# Side-chain swaps in a minibinder for a Kiloniella response regulator

The target is a response regulator from Kiloniella, possibly a single domain of it.

Target sequence: MADILLAEDDDNLRYYLCRALERAGHNVISASNGQEAEETLSFHRFDLVLTDVVMPEKGGLELARIARYHQPEIKIMFITGFSGILMEEKDPSFKSDIVLSKPFHLRDLIDEVNKVVL

Starting minibinder: NPEFNVEFEDREELLFFLQQVLITYEPRGEPEVQRAFVRQLLRKGEVPSIEEIPEKLREIYRRVLAEVRAQ

Modelled complex:
Amino acid sequence: MADILLAEDDDNLRYYLCRALERAGHNVISASNGQEAEETLSFHRFDLVLTDVVMPEKGGLELARIARYHQPEIKIMFITGFSGILMEEKDPSFKSDIVLSKPFHLRDLIDEVNKVVL
Amino acid sequence: NPEFNVEFEDREELLFFLQQVLITYEPRGEPEVQRAFVRQLLRKGEVPSIEEIPEKLREIYRRVLAEVRAQ
Repeated sequence: MADILLAEDDDNLRYYLCRALERAGHNVISASNGQEAEETLSFHRFDLVLTDVVMPEKGGLELARIARYHQPEIKIMFITGFSGILMEEKDPSFKSDIVLSKPFHLRDLIDEVNKVVL
Repeated sequence: NPEFNVEFEDREELLFFLQQVLITYEPRGEPEVQRAFVRQLLRKGEVPSIEEIPEKLREIYRRVLAEVRAQ
């Protein structure tokens, strides 16, 4: 239903997230770090970037800036285990982005994704 | 002590949630959150076996289990 870029560096969490999103009817391309995600953005268009805030290579905030450079209307969702980084961010473009705090239930993630893209 | 919604639709959801708890709060020094969640699972009789946990998280999980059971 929607094309989603999933950026999550934990292999097990990435597996569960990708599987849940695909079962919900979405097309998912996953990336294990911010550099891989950036490279993917240069070759594909997405409806949503779902990204962890803290990742190797490039963090989720920088990835969101890159995604918006390529696709100004792209939707962004952050997942984070530590929201302090987002609270310190001064860029107002992130204020309307959805943030899910870990731990979250898969069903709550799917519900939130569907609200954003459907 | 935090209280989590421990109603899971299936085993996969429970394992996903537990792994988030183990990863998110270690090593940042919030072991009381980990213990609180595992205690809730113990009260429900729903504690996963060590074999259901990814190898990289088993040491953390064993420690949390031991701490909860010692209480």

All structures and binding changes here are a computational model's predictions, not measurements.

## Binder helix 3 and the target's D10

The candidate with K to M at position 56 is worth a look, because it is predicted to impair binding severely. In the starting design, K56 in binder helix 3 forms a salt bridge with the target's loop residue D10. Methionine has a similar reach but no charge, and with it the model cannot place the binder reliably. The charge pair probably helps anchor this edge of the interface. The starting design remains the parent sequence.

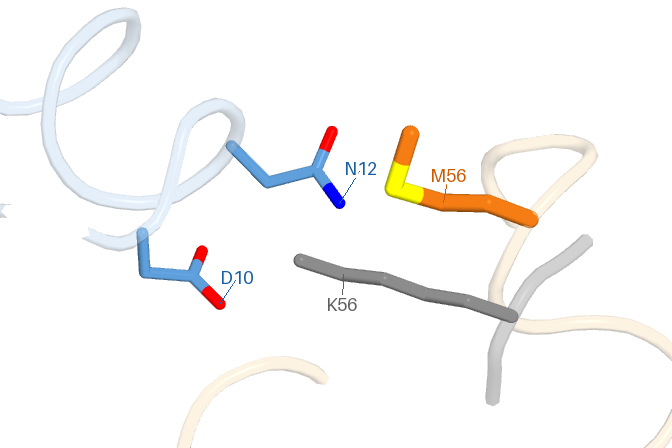
K to M at binder position 56 near target D10 and N12, with the old side chain gray, the new one orange and target residues blue. Throughout, dashed lines are the polar contacts of just the one model drawn; only those that persist from model to model count as bonds in the text.

## Along binder helix 1

Swapping F to M at position 17 makes the modelled binder hold the target less well. F17 rests against the target loop formed by P103, F104 and H105, while the methionine version has no dependable docked arrangement. A flat, rigid ring plausibly fits these ring-bearing residues better than a flexible chain does. The parent sequence keeps F17.

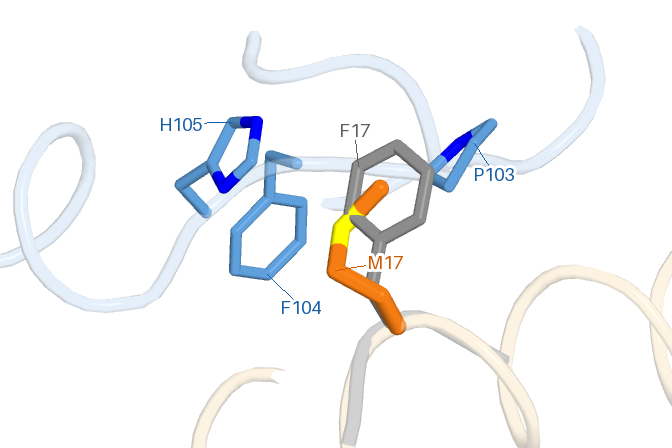
F to M at binder position 17, with target P103, F104 and H105.

For P to K at position 27, the predicted effect on binding is strongly favorable. P27 has no consistent contact with the target, and K27 only grazes the target's D9, which seems too little to explain so large a gain. Proline lacks the backbone NH that helical hydrogen bonding needs, so replacing it may steady this part of helix 1. A positive charge near an acidic loop could also help. This candidate becomes the parent sequence.

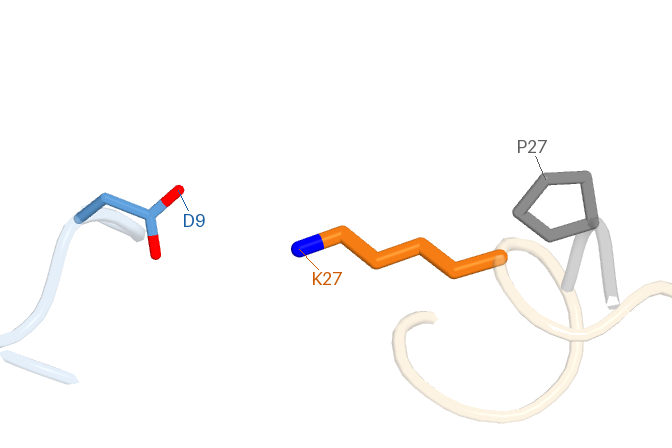
P to K at binder position 27, with target D9.

Consider F to Y at position 17, which tends to worsen predicted binding. Tyrosine lies against the same target residues as phenylalanine, P103, F104 and H105, but the distant salt bridge between binder K56 and target D10 disappears. The added hydroxyl may shift how the binder sits, although the local contacts show no clear fault. The swap is dropped.

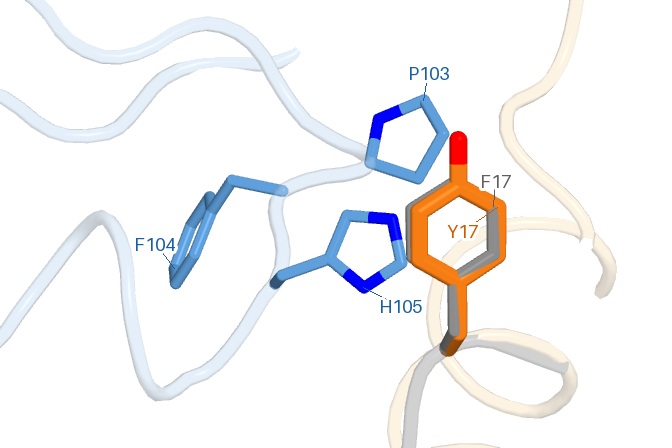
F to Y at binder position 17, with target P103, F104 and H105.

Compared with the parent sequence, Q to N at position 19 is predicted to reduce affinity. Q19 hydrogen-bonds to the target's Y16. Asparagine, one carbon shorter, bonds to the target's N12 instead, and binder I23 loses its contact with target L13. The longer amide seems to let the helix settle better against the target, so Q19 stays.

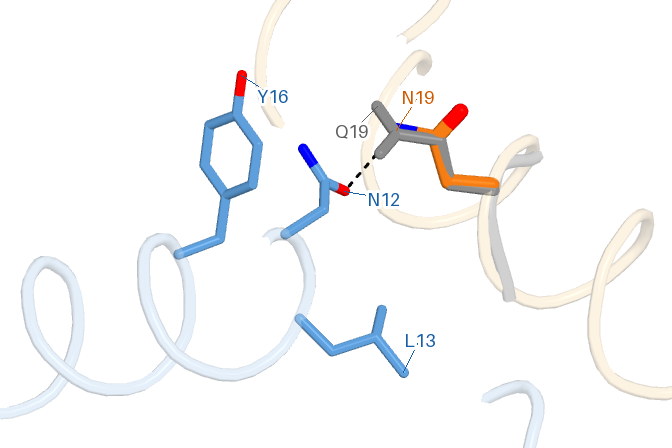
Q to N at binder position 19, with target N12, L13 and Y16.

## The binder's N-terminal loop and the target's P103 to R107

The candidate with F to W at position 4 merits a look, as it weakens modelled binding. Either ring sits against the target's P103, but with tryptophan the neighboring binder residue N5 no longer nestles against target H105. The larger ring may displace the loop without adding useful contact. The parent sequence is unchanged.

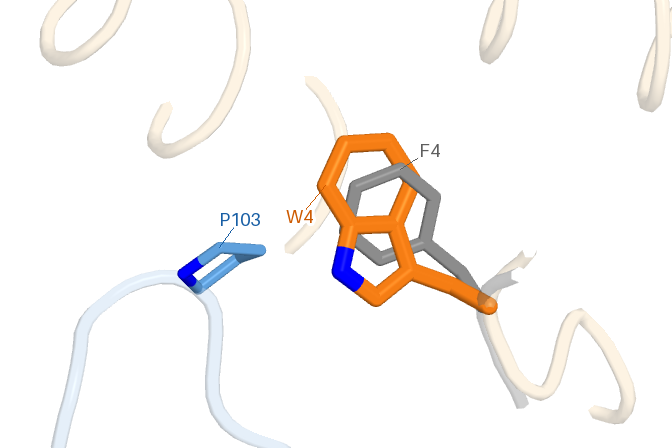
F to W at binder position 4, with target P103.

Swapping E to D at position 13 makes the binder engage the target better in the prediction. E13, in helix 1, touches target H105 and forms a salt bridge with target R107. D13 still touches H105 and now hydrogen-bonds to it and to the backbone of target L106. Binder E9 goes from simply lying against R107 to forming a salt bridge with it, while binder E7 loses its backbone hydrogen bond to that arginine.

The shorter side chain appears to put its carboxylate just where the target offers hydrogen-bond donors, and R107 still has an acidic partner. The parent sequence now carries both D13 and K27.

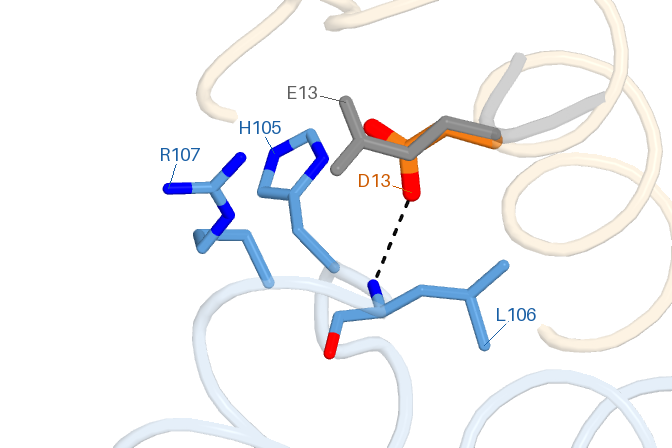
E to D at binder position 13, with target H105, L106 and R107.

When F to Y at position 17 is evaluated on this new parent sequence, the computed verdict is unfavorable. The ring again keeps its contacts with target P103, F104 and H105. This time the losses fall in the binder's N-terminal loop: F4 leaves P103, and N5 loses both its backbone hydrogen bond and its packing with H105. A setback in both backgrounds suggests that the hydroxyl is poorly accommodated, and F17 is retained.

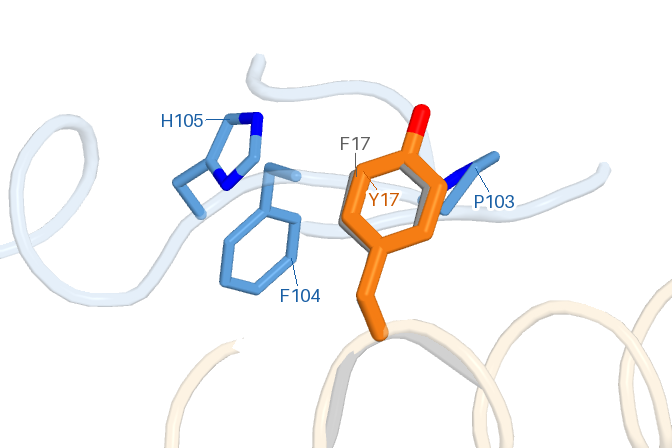
F to Y at binder position 17, with target P103, F104 and H105.

## Binder positions away from the contact surface

Take S to E at position 49, which tends to lower predicted binding. Neither residue makes a lasting target contact from this binder loop. Even so, binder F4 comes away from target P103 and binder N5 from target H105. The contacts do not reveal how the swap causes this, and it is not kept.

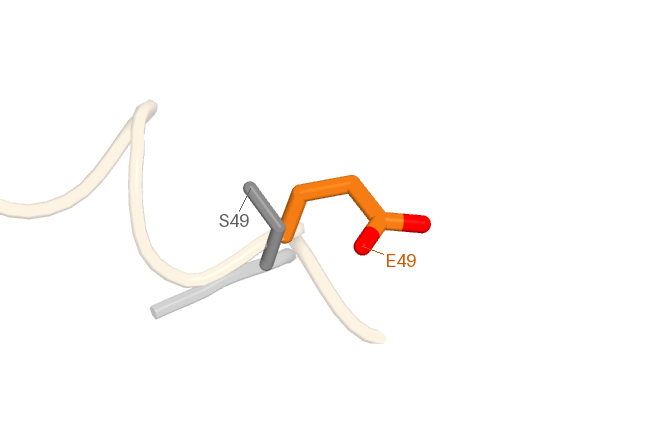
S to E at binder position 49, with no target residue close enough to draw.

Relative to the parent sequence, R to E at position 62 is expected to reduce affinity. This helix 3 position has no steady contact with the target before or after the charge reversal, yet the same F4 and N5 contacts vanish. Their loss after unrelated swaps suggests that the binder's N-terminal loop is only loosely held, and says little about position 62 itself. R62 stays.

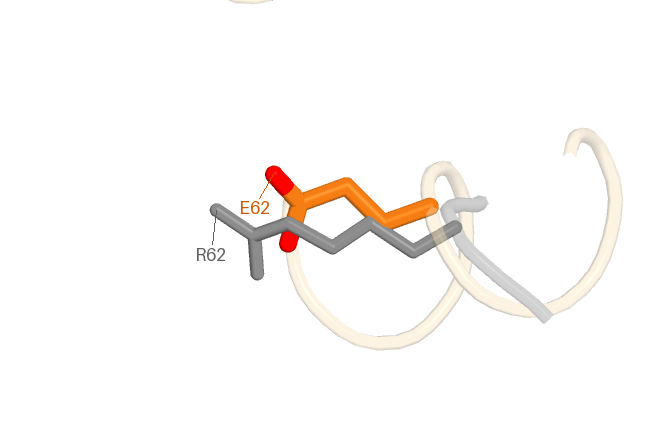
R to E at binder position 62, with no target residue close enough to draw.

The candidate with P to Y at position 2 deserves a look, because it sharply impairs predicted binding. Neither side chain settles on the target. Binder E9 gains packing against target R107, but binder N5 loses its packing on H105 and binder Q19 its hydrogen bond to Y16. Proline may restrain the start of the loop, though these changes do not clearly account for the size of the drop. The parent sequence keeps P2.

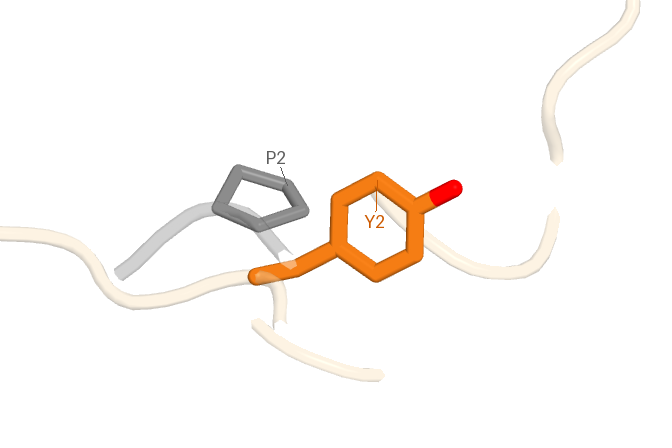
P to Y at binder position 2, with no target residue close enough to draw.

## Binder helix 1 against the target's L13 to R23

Swapping F to S at position 16 leaves modelled binding about the same. F16 spans a largely hydrophobic patch of target L13, Y16, L17, F104 and L106, whereas serine reaches only Y16 and L106. Elsewhere, binder Q19 loses its hydrogen bond to Y16, binder I23 leaves L13, and binder K27 leaves target F82, which it touches in the current parent sequence.

The contacts do not explain why so much can be lost at so little cost, a reminder that a well-packed residue is not necessarily essential. With no gain, the swap is not carried forward.

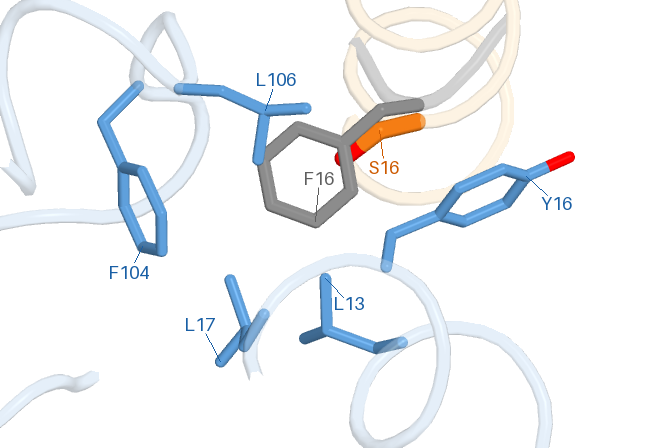
F to S at binder position 16, with target L13, Y16, L17, F104 and L106.

For E to K at position 12, the computed effect on binding is strongly unfavorable. E12 lies against target Y16 and forms salt bridges with target R19 and R23. Lysine gives these up and brings a positive charge close to R23. Binder N5 also loses its hold on H105, and binder D13 its hydrogen bond to the L106 backbone. A new salt bridge from binder K56 to target D11 does not compensate. Trading attraction for repulsion is the likely cause, and E12 stays.

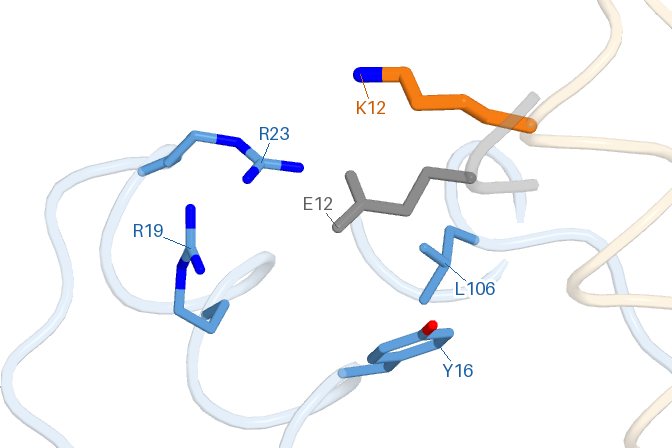
E to K at binder position 12, with target Y16, R19, R23 and L106.

Consider I to K at position 23, which greatly worsens predicted binding. I23 makes a hydrophobic contact with target L13, and with lysine the model finds no trustworthy binding geometry. Although acidic target residues lie nearby, this spot seems to need a nonpolar partner for the leucine more than an extra charge. The parent sequence keeps I23.

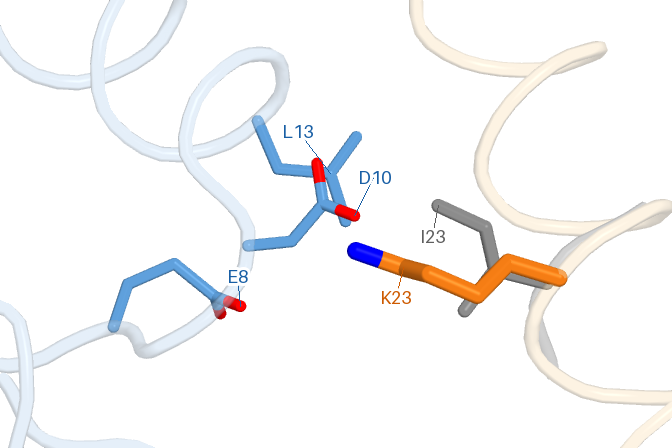
I to K at binder position 23, laid onto the earlier design's pose, with target E8, D10 and L13.

## Around the target's H105

Compared with the parent sequence, F to E at position 17 is predicted to cut affinity sharply. The ring that covers target P103, F104 and H105 gives way to a carboxylate, and the binder's placement becomes uncertain. Burying a charge against this surface is probably costly. Together with methionine and tyrosine, this result points to a preference for a plain, nonpolar aromatic ring, so F17 remains.

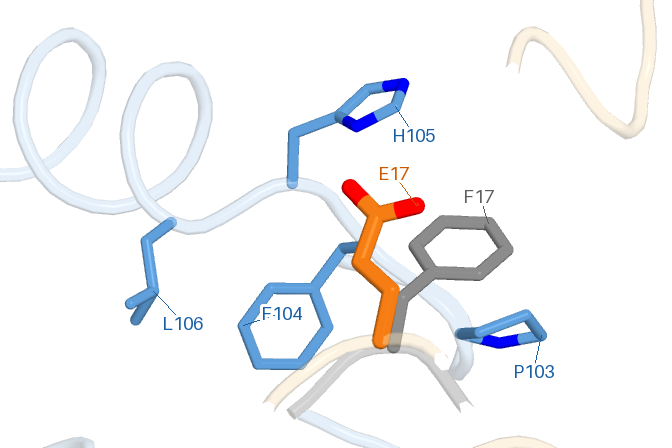
F to E at binder position 17, with target P103, F104, H105 and L106.

The candidate with D to Y at position 13 is worth examining, because it badly impairs binding in the model. D13 hydrogen-bonds to target H105 and the L106 backbone, while the tyrosine version yields no reliable complex. A bulky ring probably cannot fit this spot or reproduce those bonds, in line with aspartate also outperforming the longer glutamate. The swap is discarded.

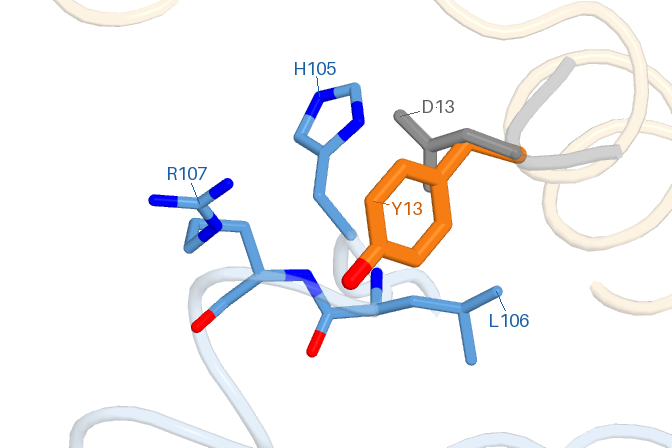
D to Y at binder position 13, laid onto the earlier design's pose, with target H105, L106 and R107.

Swapping F to I at position 8 makes the binder's predicted grip on the target much weaker. F8, in the N-terminal loop, leans on target H105, and with isoleucine no convincing docked structure emerges. Since both residues are hydrophobic, the ring's flat shape and reach probably matter, either against the histidine or in organizing the loop. F8 is kept.

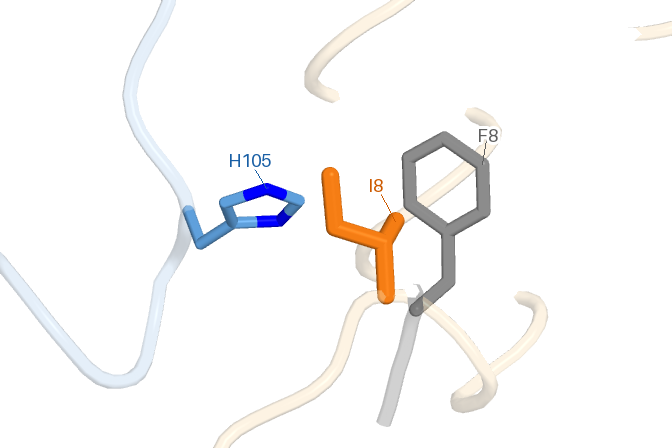
F to I at binder position 8, laid onto the earlier design's pose, with target H105.

## What this target wants from a binder

The best design carries P to K at position 27 and E to D at position 13. It is predicted to bind far better than the starting design, with a confidently modelled interface.

Final sequence: NPEFNVEFEDREDLLFFLQQVLITYEKRGEPEVQRAFVRQLLRKGEVPSIEEIPEKLREIYRRVLAEVRAQ

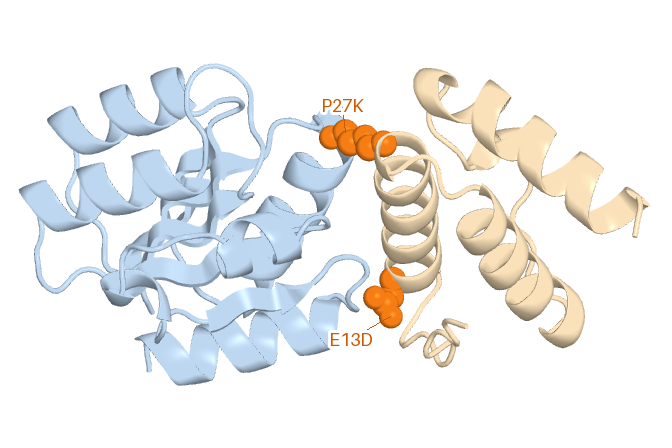
The whole final complex, with the target pale blue, the binder pale orange and side chains that differ from the start as orange spheres.

The predictions favor aromatic cover for the target's P103 to H105 loop, with phenylalanine at binder positions 4, 8 and 17. Beside it, they favor a short acid at binder position 13 that bonds to target H105 and the L106 backbone, while binder E9 pairs with R107. Binder Q20 adds a hydrogen bond to the target's F104 backbone, though no swap tests it.

Along the target helix, they favor an acid at binder position 12 facing R19 and R23, glutamine at 19 reaching Y16, and a nonpolar side chain at 23 against L13. Binder position 16 tolerates serine despite phenylalanine's broad contact. At the interface's edges, they favor a positive charge at binder position 56 for target D10, and lysine over proline at 27, where binder K27 and R28 end up against target F82.

The predictions argue against lysine at binder positions 12 or 23, a bulky ring at 13, a larger ring at 4, loss of the ring at 8, and a flexible, hydroxyl-bearing or charged replacement at 17. They also favor caution away from the interface, where swaps at binder positions 2, 49 and 62 each weaken modelled binding and loosen the N-terminal loop's hold on the target.